Nanobody edits against the DUF4166 domain-containing protein from Methylomicrobium

The site on this target is a chemical patchwork. Strands and loops bring greasy side chains close to acids, bases and small polar residues, so a binder has to cover the greasy parts without stranding charges or setting like charges against each other. The target is a DUF4166 domain-containing protein from Methylomicrobium, and the binder is a nanobody (VHH). Every structure and outcome below was computed by models, and none has been checked at the bench.

Target sequence: MQWVLGAEWEALPLAIRSHYAISDPEESTLVTGSMIIDYPDWLRPALKLLRLGKALVDLKGGPMTVEVKKWRGEDSSVLCWHRHVQADDGRRCVFPSRMVSRRAHELVEYVGMGFGIRLRVHVEEGRLVYRSNGHLLKLGAVTLPIPDSLLLGRAVISEEALSDDSFLLRFEIVHPLWGRTYSYGGVFKITR

Starting nanobody: QVQLQESGGGLVQPGGSLRLSCAASGRISSINIMSWFRQAPGKEREFVATAFSSGDRTFYADSVQGRFTVSRDNAKNTVYLQMNSLKPEDTAVYYCAILGLDRGGEFTPYWGQGTQVTVSS

A model of the two together, with the target as the first chain:
Amino acid sequence: MQWVLGAEWEALPLAIRSHYAISDPEESTLVTGSMIIDYPDWLRPALKLLRLGKALVDLKGGPMTVEVKKWRGEDSSVLCWHRHVQADDGRRCVFPSRMVSRRAHELVEYVGMGFGIRLRVHVEEGRLVYRSNGHLLKLGAVTLPIPDSLLLGRAVISEEALSDDSFLLRFEIVHPLWGRTYSYGGVFKITR
Amino acid sequence: QVQLQESGGGLVQPGGSLRLSCAASGRISSINIMSWFRQAPGKEREFVATAFSSGDRTFYADSVQGRFTVSRDNAKNTVYLQMNSLKPEDTAVYYCAILGLDRGGEFTPYWGQGTQVTVSS
């Protein structure tokens, strides 16, 4: 994350910078918290299909208990994510992904079933902000670019410090025709 | 718009107890997260505790684990912080915050004005 953000890295509040500062392959960070997930009920079948590929969490409502583990992948350009989401009724979802640095301010987050999300990342008013810039689908040796509007829409993800050891996470996907197709928000605490 | 009002602060001796309350009013999502934070003089704000709207899941900062208990009354949209075995280092302004889904579908935190807790002999 640091080389992708360049000079903007120094503008990150402690709560945000601390859980992204992973330099050693043996190191990991853990944040824990609570979140609320919302999406239109008519999209539930599509989200359940995406859940089969472990793409998105298809739980709805909340509050939910969430654990997010991150560690360095095979080199410094790869950040591995593992998200555990548990609802009050005991239902659980796991959302693993790999975030690969491409160039300054550009990442790709790879999820299940060959899907990837191209992301631009900046620090804006002390917030870490990701914005989607198209999707990818791998079909064997072929990689197909997919506009966001052919799927759920454009994603925006932000992290905003609430204290030295906690932050607010917001995530939403907005489609130009269907409006908001997926969102979550929550409060997270640095555990490690 | 949401408004939060903290109450129950005051002066107490070390080892004593206080119970803080935070009542939320206005347009409040039924699914929400209520949290306590504190800020001591000359220090940065720190997390204290969180109660979910379901009421049965709580999280605590390590510094208060076992001494503080958070609970809530969803009918009144009120969160409580029971503070036992108080120490001088617990002296701070205690703030309540609520996070919920607003009408536009965004998560917006709202903050109270704070209530002073002073632990001294």
């Amino acid at each position: 994350m640091q080389w992708v953000l360049g000079a903007e890295w120094e503008a990150l509040p402690l709560a945000i910078r601390s859980h992204y500062a992973i330099s050693d392959p043996e190191e990991s960070t853990l944040v824990t918290g609570s979140m609320i997930i919302d999406y239109p009920d008519w999209l539930r079948p599509a989200l359940k299909l995406l859940r089969l590929g472990k793409a998105l969490v298809d739980l709805k409502g909340g509050p939910m208990t969430v654990e997010v583990k991150k560690w360095r992948g095979e080199d410094s350009s790869v950040l591995c994510w593992h998200r555990h989401v548990q609802a009050d009724d005991g239902r659980r979802c796991v959302f693993p992904s790999r975030m690969v640095s491409r160039r300054a301010h550009e990442l790709v987050e790879y999820v299940g079933m060959g899907f990837g999300i191209r992301l631009r990342v900046h620090v804006e008013e002390g917030r870490l902000v990701y914005r989607s810039n198209g999707h990818l689908l791998k079909l064997g040796a072929v990689t197909l670019p997919i506009p966001d509007s052919l799927l759920l829409g454009r994603a925006v993800i932000s992290e905003e410090a609430l204290s030295d050891d906690s932050f607010l996470l917001r995530f939403e996907i907005v489609h130009p025709l269907w409006g908001r197709t997926y969102s979550y928000g929550g409060v997270f605490k640095i555990t490690r | 718009q949401v408004q939060l009002q903290e109450s129950g602060g005051g002066l107490v001796q070390p080892g004593g107890s206080l119970r803080l309350s935070c009542a939320a009013s206005g347009r409040i999502s039924s699914i929400n997260i209520m949290s306590w934070f504190r800020q001591a003089p000359g220090k940065e704000r720190e997390f204290v505790a969180t109660a979910f709207s379901s009421g049965d899941r709580t999280f605590y900062a390590d510094s208060v684990q076992g001494r503080f208990t958070v609970s809530r009354d969803n009918a009144k949209n009120t969160v409580y912080l029971q503070m036992n075995s108080l120490k001088p280092e617990d002296t701070a302004v205690y703030y309540c915050a609520i996070l919920g889904l607003d009408r536009g579908g965004e998560f917006t935190p709202y903050w109270g004005q704070g209530t002073q807790v002073t632990v001294s002999s």

Residues are numbered sequentially along each chain. In the starting model, the binder's I31 and I33 (CDR1) lay against the target's I36, and R57 (CDR2) formed a salt bridge with the target's D88. In CDR3, binder residues L99 and P109 packed on the target's L168, and F107 packed on I36, Y184 and G185. Three binder acids sat near target acids: E44 by D164, D56 by D88 and E106 by E172. Each step below was compared with the incumbent, the best design up to that point.

Step 1 made I31D/E106R, one edit in CDR1 and one in CDR3. The pair is predicted to be advantageous, and it became the incumbent. I31 had packed on the target's I36, G61 and G62; D31 kept only I36. E106 had faced the target's E172, a like charge, whereas R106 formed a salt bridge with it and also packed on R180. Replacing repulsion with attraction is a likely reason for the gain, though the two edits were not separated.

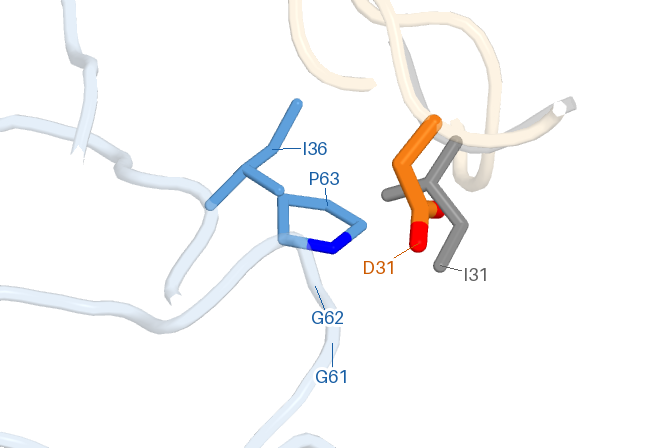
Close-up of I31D near the target's I36, G61, G62 and P63, with the old side chain gray, the new one orange and the target's residues blue. In every panel, a dashed line is a polar contact in that particular model; the description keeps to bonds found in a majority of the models.

Step 2 made R57G in CDR2. It is expected to reduce affinity, so the incumbent stayed. R57 had formed a salt bridge with the target's D88, hydrogen bonds to S34 and T65, and more to the backbone of P63 and M64. G57 has no side chain to do any of this and made only slight contact with T65. The loss of that whole set of contacts probably explains the result.

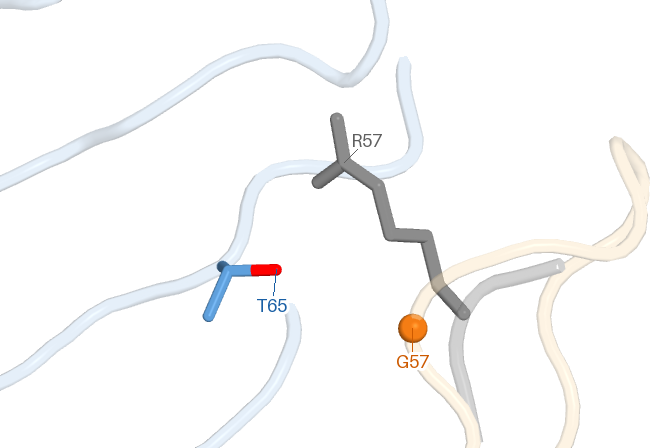
Close-up of R57G near the target's T65, with the old binder laid onto the new pose.

Step 3 made I33L/G105L, in CDR1 and CDR3. The pair is computed to be strongly unfavorable, and it was not kept. I33 had packed on the target's I36 and V187, while L33 only grazed I36 and G186. G105 had made backbone hydrogen bonds to R180 and S183; L105 lost both, and R106 lost its salt bridge with E172. The bulk of leucine in place of glycine may have disturbed CDR3, but the pair cannot show which edit did the harm.

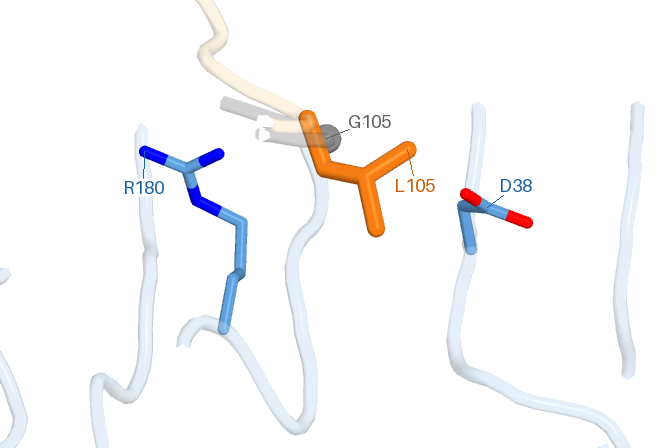
Close-up of G105L near the target's D38 and R180.

Step 4 made P109L in CDR3. It outperforms the incumbent in silico and replaced it. P109 had made only slight contact with the target's R170, whereas L109 packed on L162 and L168. A longer, flexible greasy side chain probably suits this greasy pair better. Elsewhere F47 gained packing on K189, while R57 lost some of its hydrogen bonds.

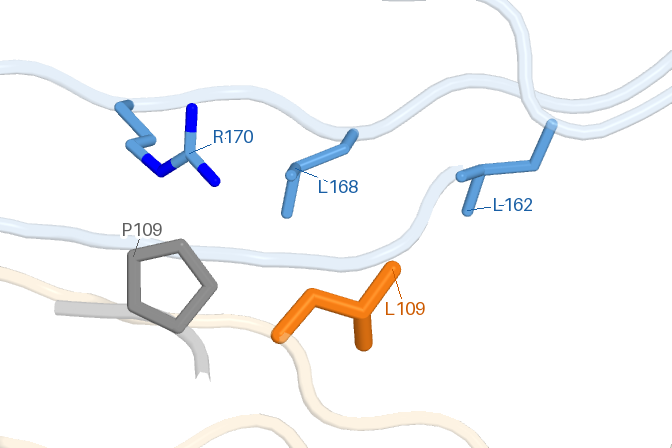
Close-up of P109L near the target's L162, L168 and R170.

Step 5 made R57Y/F59K, both in CDR2. The pair is predicted to be neutral, and the incumbent stayed. R57 had packed on and hydrogen-bonded to the target's T65; Y57 kept the packing alone. F59 had packed on G33 and S34, and K59 instead hydrogen-bonded to T32. Y57 is still large enough to reach the target, which may be why it fared differently from glycine, though F59K could also have offset a loss.

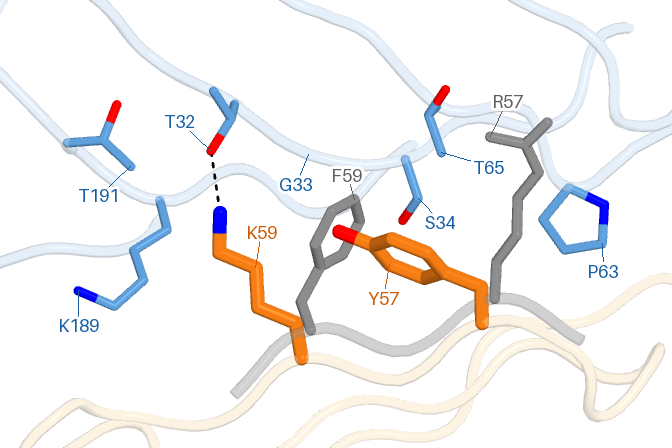
Close-up of R57Y and F59K near the target's T32, G33, S34, P63, T65, K189 and T191.

Step 6 made L109V in CDR3. It is predicted to be highly damaging, and it was dropped. L109 had packed on both L162 and L168 of the target; V109 kept only L168. Valine is shorter, so lost reach toward L162 is a plausible cause, although one missing contact seems little to account for so large a drop.

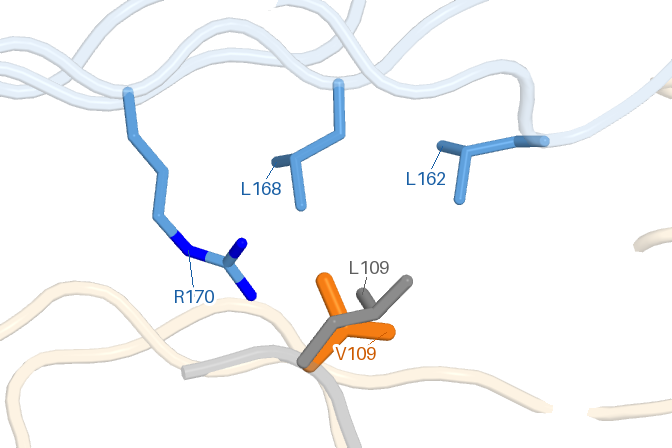
Close-up of L109V near the target's L162, L168 and R170.

Step 7 made D31Q/N32G, neighbors in CDR1. The pair is predicted to be tolerated, with no real change, so the incumbent stayed. D31 had packed on the target's I36 and G61, and Q31 packed on G62 instead. N32 and G32 both made only slight contact. Glutamine is uncharged, which suggests that a negative charge at 31 is not essential, at least alongside N32G.

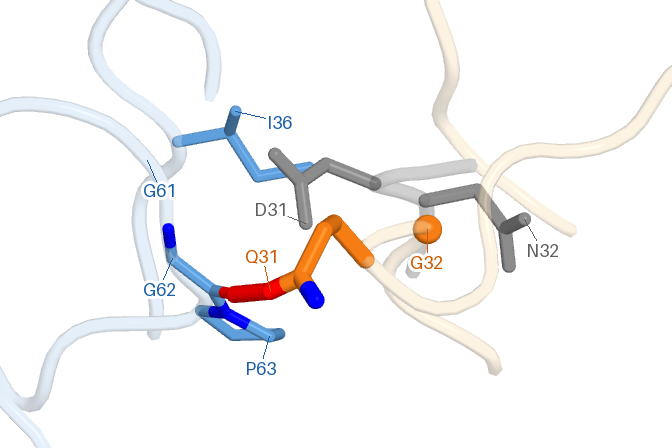
Close-up of D31Q and N32G near the target's I36, G61, G62 and P63.

Step 8 made F52L/F107I, in CDR2 and CDR3. The pair is computed to be neither favorable nor unfavorable, and it was not carried forward. L52 packed on the target's S34 and P63 just as F52 had. I107 kept F107's packing on I36, R170, Y184 and G185 and its backbone hydrogen bond to R170, losing only S183. Both replacements are still greasy, which probably explains the small effect.

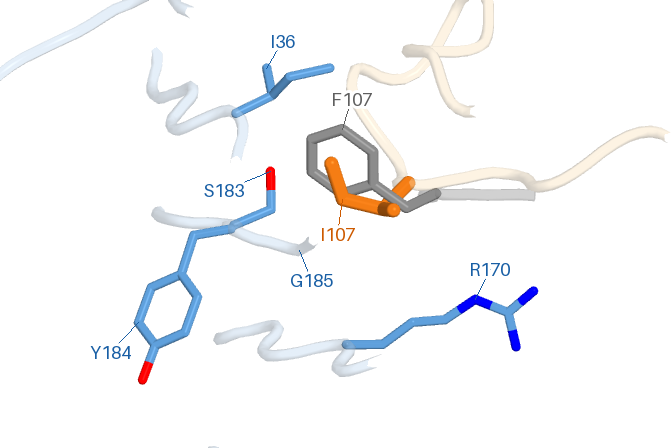
Close-up of F107I near the target's I36, R170, S183, Y184 and G185.

Step 9 made L99I in CDR3. It underperforms in silico, and the incumbent stayed. L99 had packed on the target's L168, G185 and G186; I99 held L168 but exchanged the two glycines for V187. The two side chains are equally greasy but differ in shape, so fit is the likelier issue. L109 also lost its packing on L162.

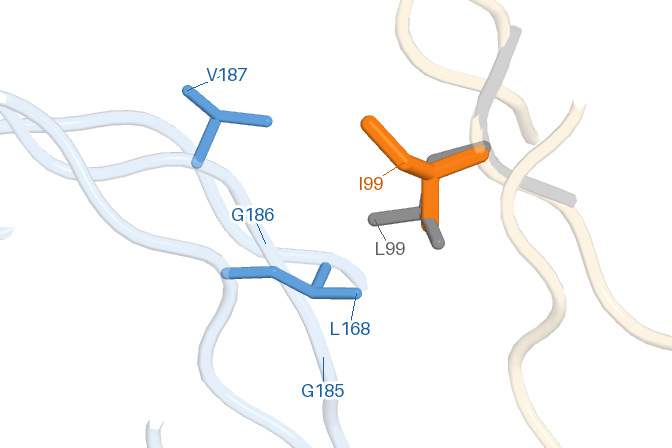
Close-up of L99I near the target's L168, G185, G186 and V187.

Step 10 made S35V/L99Y, in CDR1 and CDR3. The pair is predicted to be strongly deleterious, and it was rejected. Y99 kept all of L99's packing on L168, G185 and G186 and even added a hydrogen bond to the backbone of L169. V35, like S35, made only slight contact with V187. F47 lost its packing on K189 and F59 its packing on G33, but these contacts do not clearly explain so large a fall.

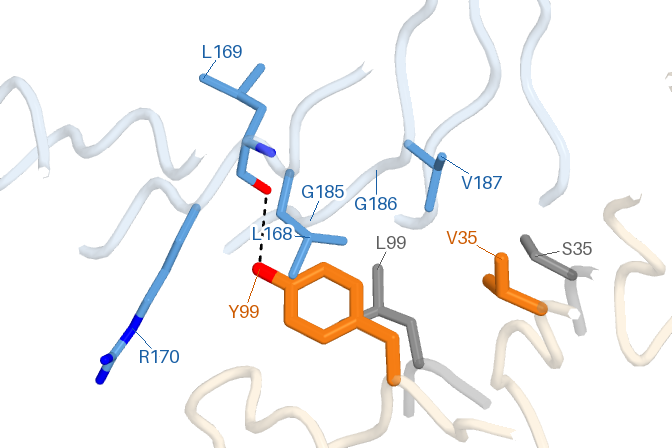
Close-up of L99Y and S35V near the target's L168, L169, R170, G185, G186 and V187.

Step 11 made G104S in CDR3. It is predicted to be neutral, and the incumbent stayed. Both G104 and S104 made a backbone hydrogen bond to the target's R180. Since the backbone makes that bond, a small added side chain had little to disturb.

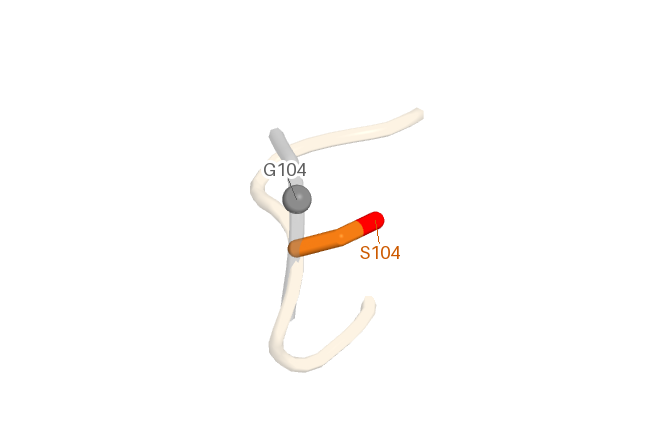
Close-up of G104S, with no target residue close enough to be drawn.

Step 12 made R106F in CDR3. It is expected to leave affinity about where it was, so it was not adopted. R106 had formed a salt bridge with the target's E172; F106 gave that up and packed on E172, V174 and R180. New packing may have made up for the lost charge pair.

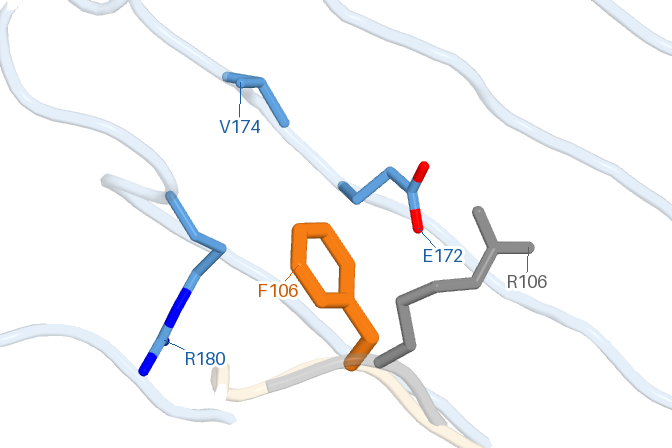
Close-up of R106F near the target's E172, V174 and R180.

Step 13 made S54A/L101D, in CDR2 and CDR3. The pair is predicted to be tolerated, level with the incumbent, which stayed. L101 had packed on the target's D38, whereas D101 placed a like charge beside it. S54 and A54 both made only slight contact. The contacts would suggest some cost from L101D, and they do not explain why none appeared.

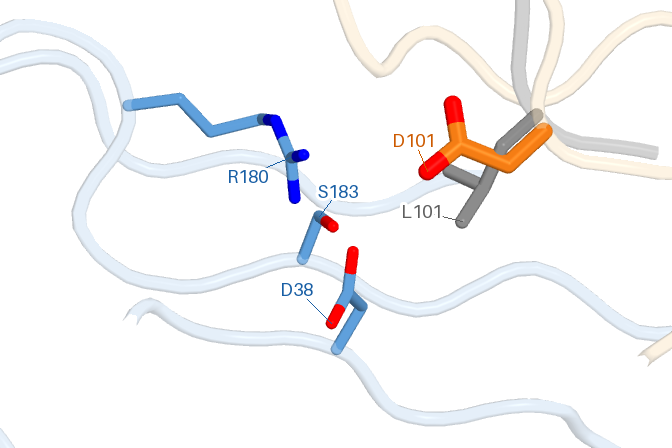
Close-up of L101D near the target's D38, R180 and S183.

Step 14 made F52G/T58S, both in CDR2. The pair is predicted to be beneficial, and it became the incumbent. F52 had packed on the target's S34 and P63, while G52 only grazed P63. Neither T58 nor S58 had a steady contact with the target. F59 gained packing on K189, perhaps because removing a bulky ring nearby left it freer to settle, but the edits were not tested apart.

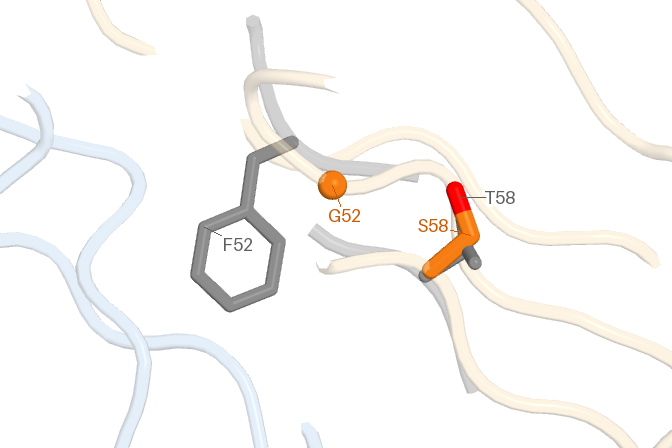
Close-up of F52G and T58S, with the old binder laid onto the new pose and no target residue close enough to be drawn.

Step 15 made T50L/R106A, in CDR2 and CDR3. The pair is computed to be neutral, and the incumbent stayed. T50 had only grazed the target's S34 and V187, while L50 packed on G33 and V187. R106 had by now only slight contact with E172, and A106 made equally slight contact with R180. D62 lost a salt bridge with K189, which may have offset the new packing.

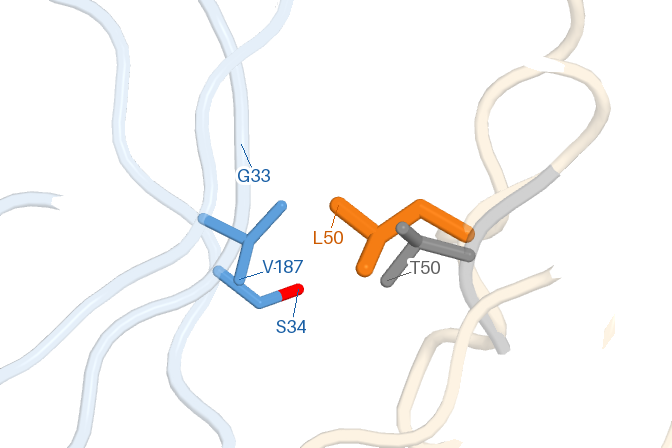
Close-up of T50L near the target's G33, S34 and V187.

Step 16 made I33V/F107I, in CDR1 and CDR3. The pair is predicted to be tolerated without gain, so it was not kept. V33 held I33's packing on the target's S34, M35 and V187 but lost I36. I107 kept most of F107's packing and its backbone hydrogen bond to R170. Both sites stayed greasy, which fits the flat result.

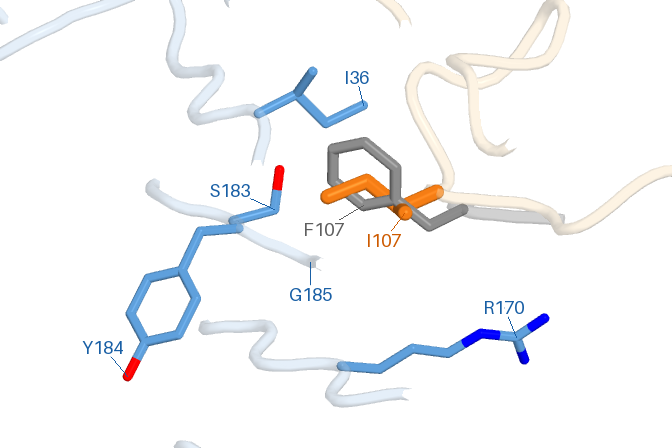
Close-up of F107I near the target's I36, R170, S183, Y184 and G185.

Step 17 made F107M in CDR3. It is predicted to be neutral, and the incumbent stayed. M107 kept F107's packing on I36, R170, Y184 and G185 and the backbone hydrogen bond to R170, losing only S183. Methionine is also large and greasy, so an aromatic ring does not appear to be required here.

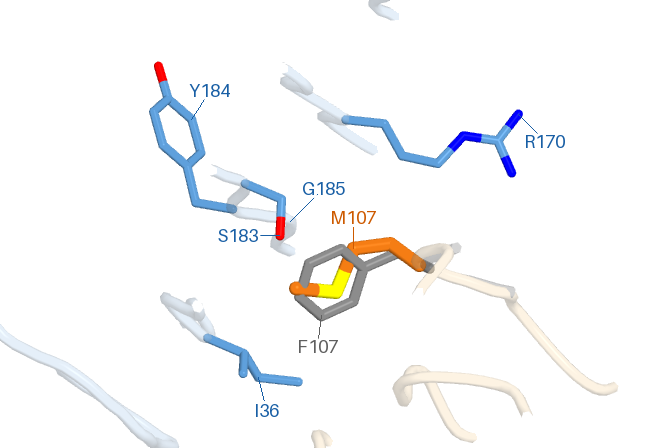
Close-up of F107M near the target's I36, R170, S183, Y184 and G185.

The best design overall was the one from step 14, which is predicted to be far better than the starting nanobody. It carries I31D, F52G, T58S, E106R and P109L.

Final nanobody: QVQLQESGGGLVQPGGSLRLSCAASGRISSDNIMSWFRQAPGKEREFVATAGSSGDRSFYADSVQGRFTVSRDNAKNTVYLQMNSLKPEDTAVYYCAILGLDRGGRFTLYWGQGTQVTVSS

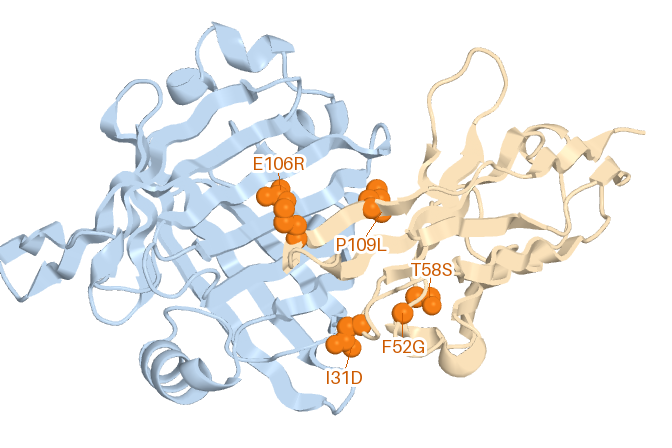
The whole final complex, with the target pale blue, the binder pale orange and the side chains that differ from the start shown as orange spheres.

The predictions favor a greasy CDR3 core above all. Position 109 wants leucine, packed on the target's L162 and L168; proline and valine each did worse when tested alone. Position 99 also wants leucine, against L168, G185 and G186. Isoleucine alone was worse there, and tyrosine was far worse in a pair with S35V. Position 107 needs a large greasy side chain, but is less particular: methionine matched phenylalanine, and isoleucine did so in two pairs.

Around that core, position 57 favors a side chain that reaches the target. Arginine suits the acid and polar groups there, tyrosine was tolerated alongside F59K, and glycine is best avoided. At 33, isoleucine is the safe choice and valine was tolerated in a pair; leucine is doubtful, since it was tested only with G105L. That same pair is a reason for caution about adding bulk at 105.

At 106, facing the target's E172, the predictions advise against an acid, though that rests on a paired edit. Arginine, phenylalanine and, in a pair, alanine all ranked alike, so the salt bridge looks optional. Position 31 accepted aspartate or, in a pair, glutamine. At 52, glycine came with a gain, but only together with T58S, so its own share remains open.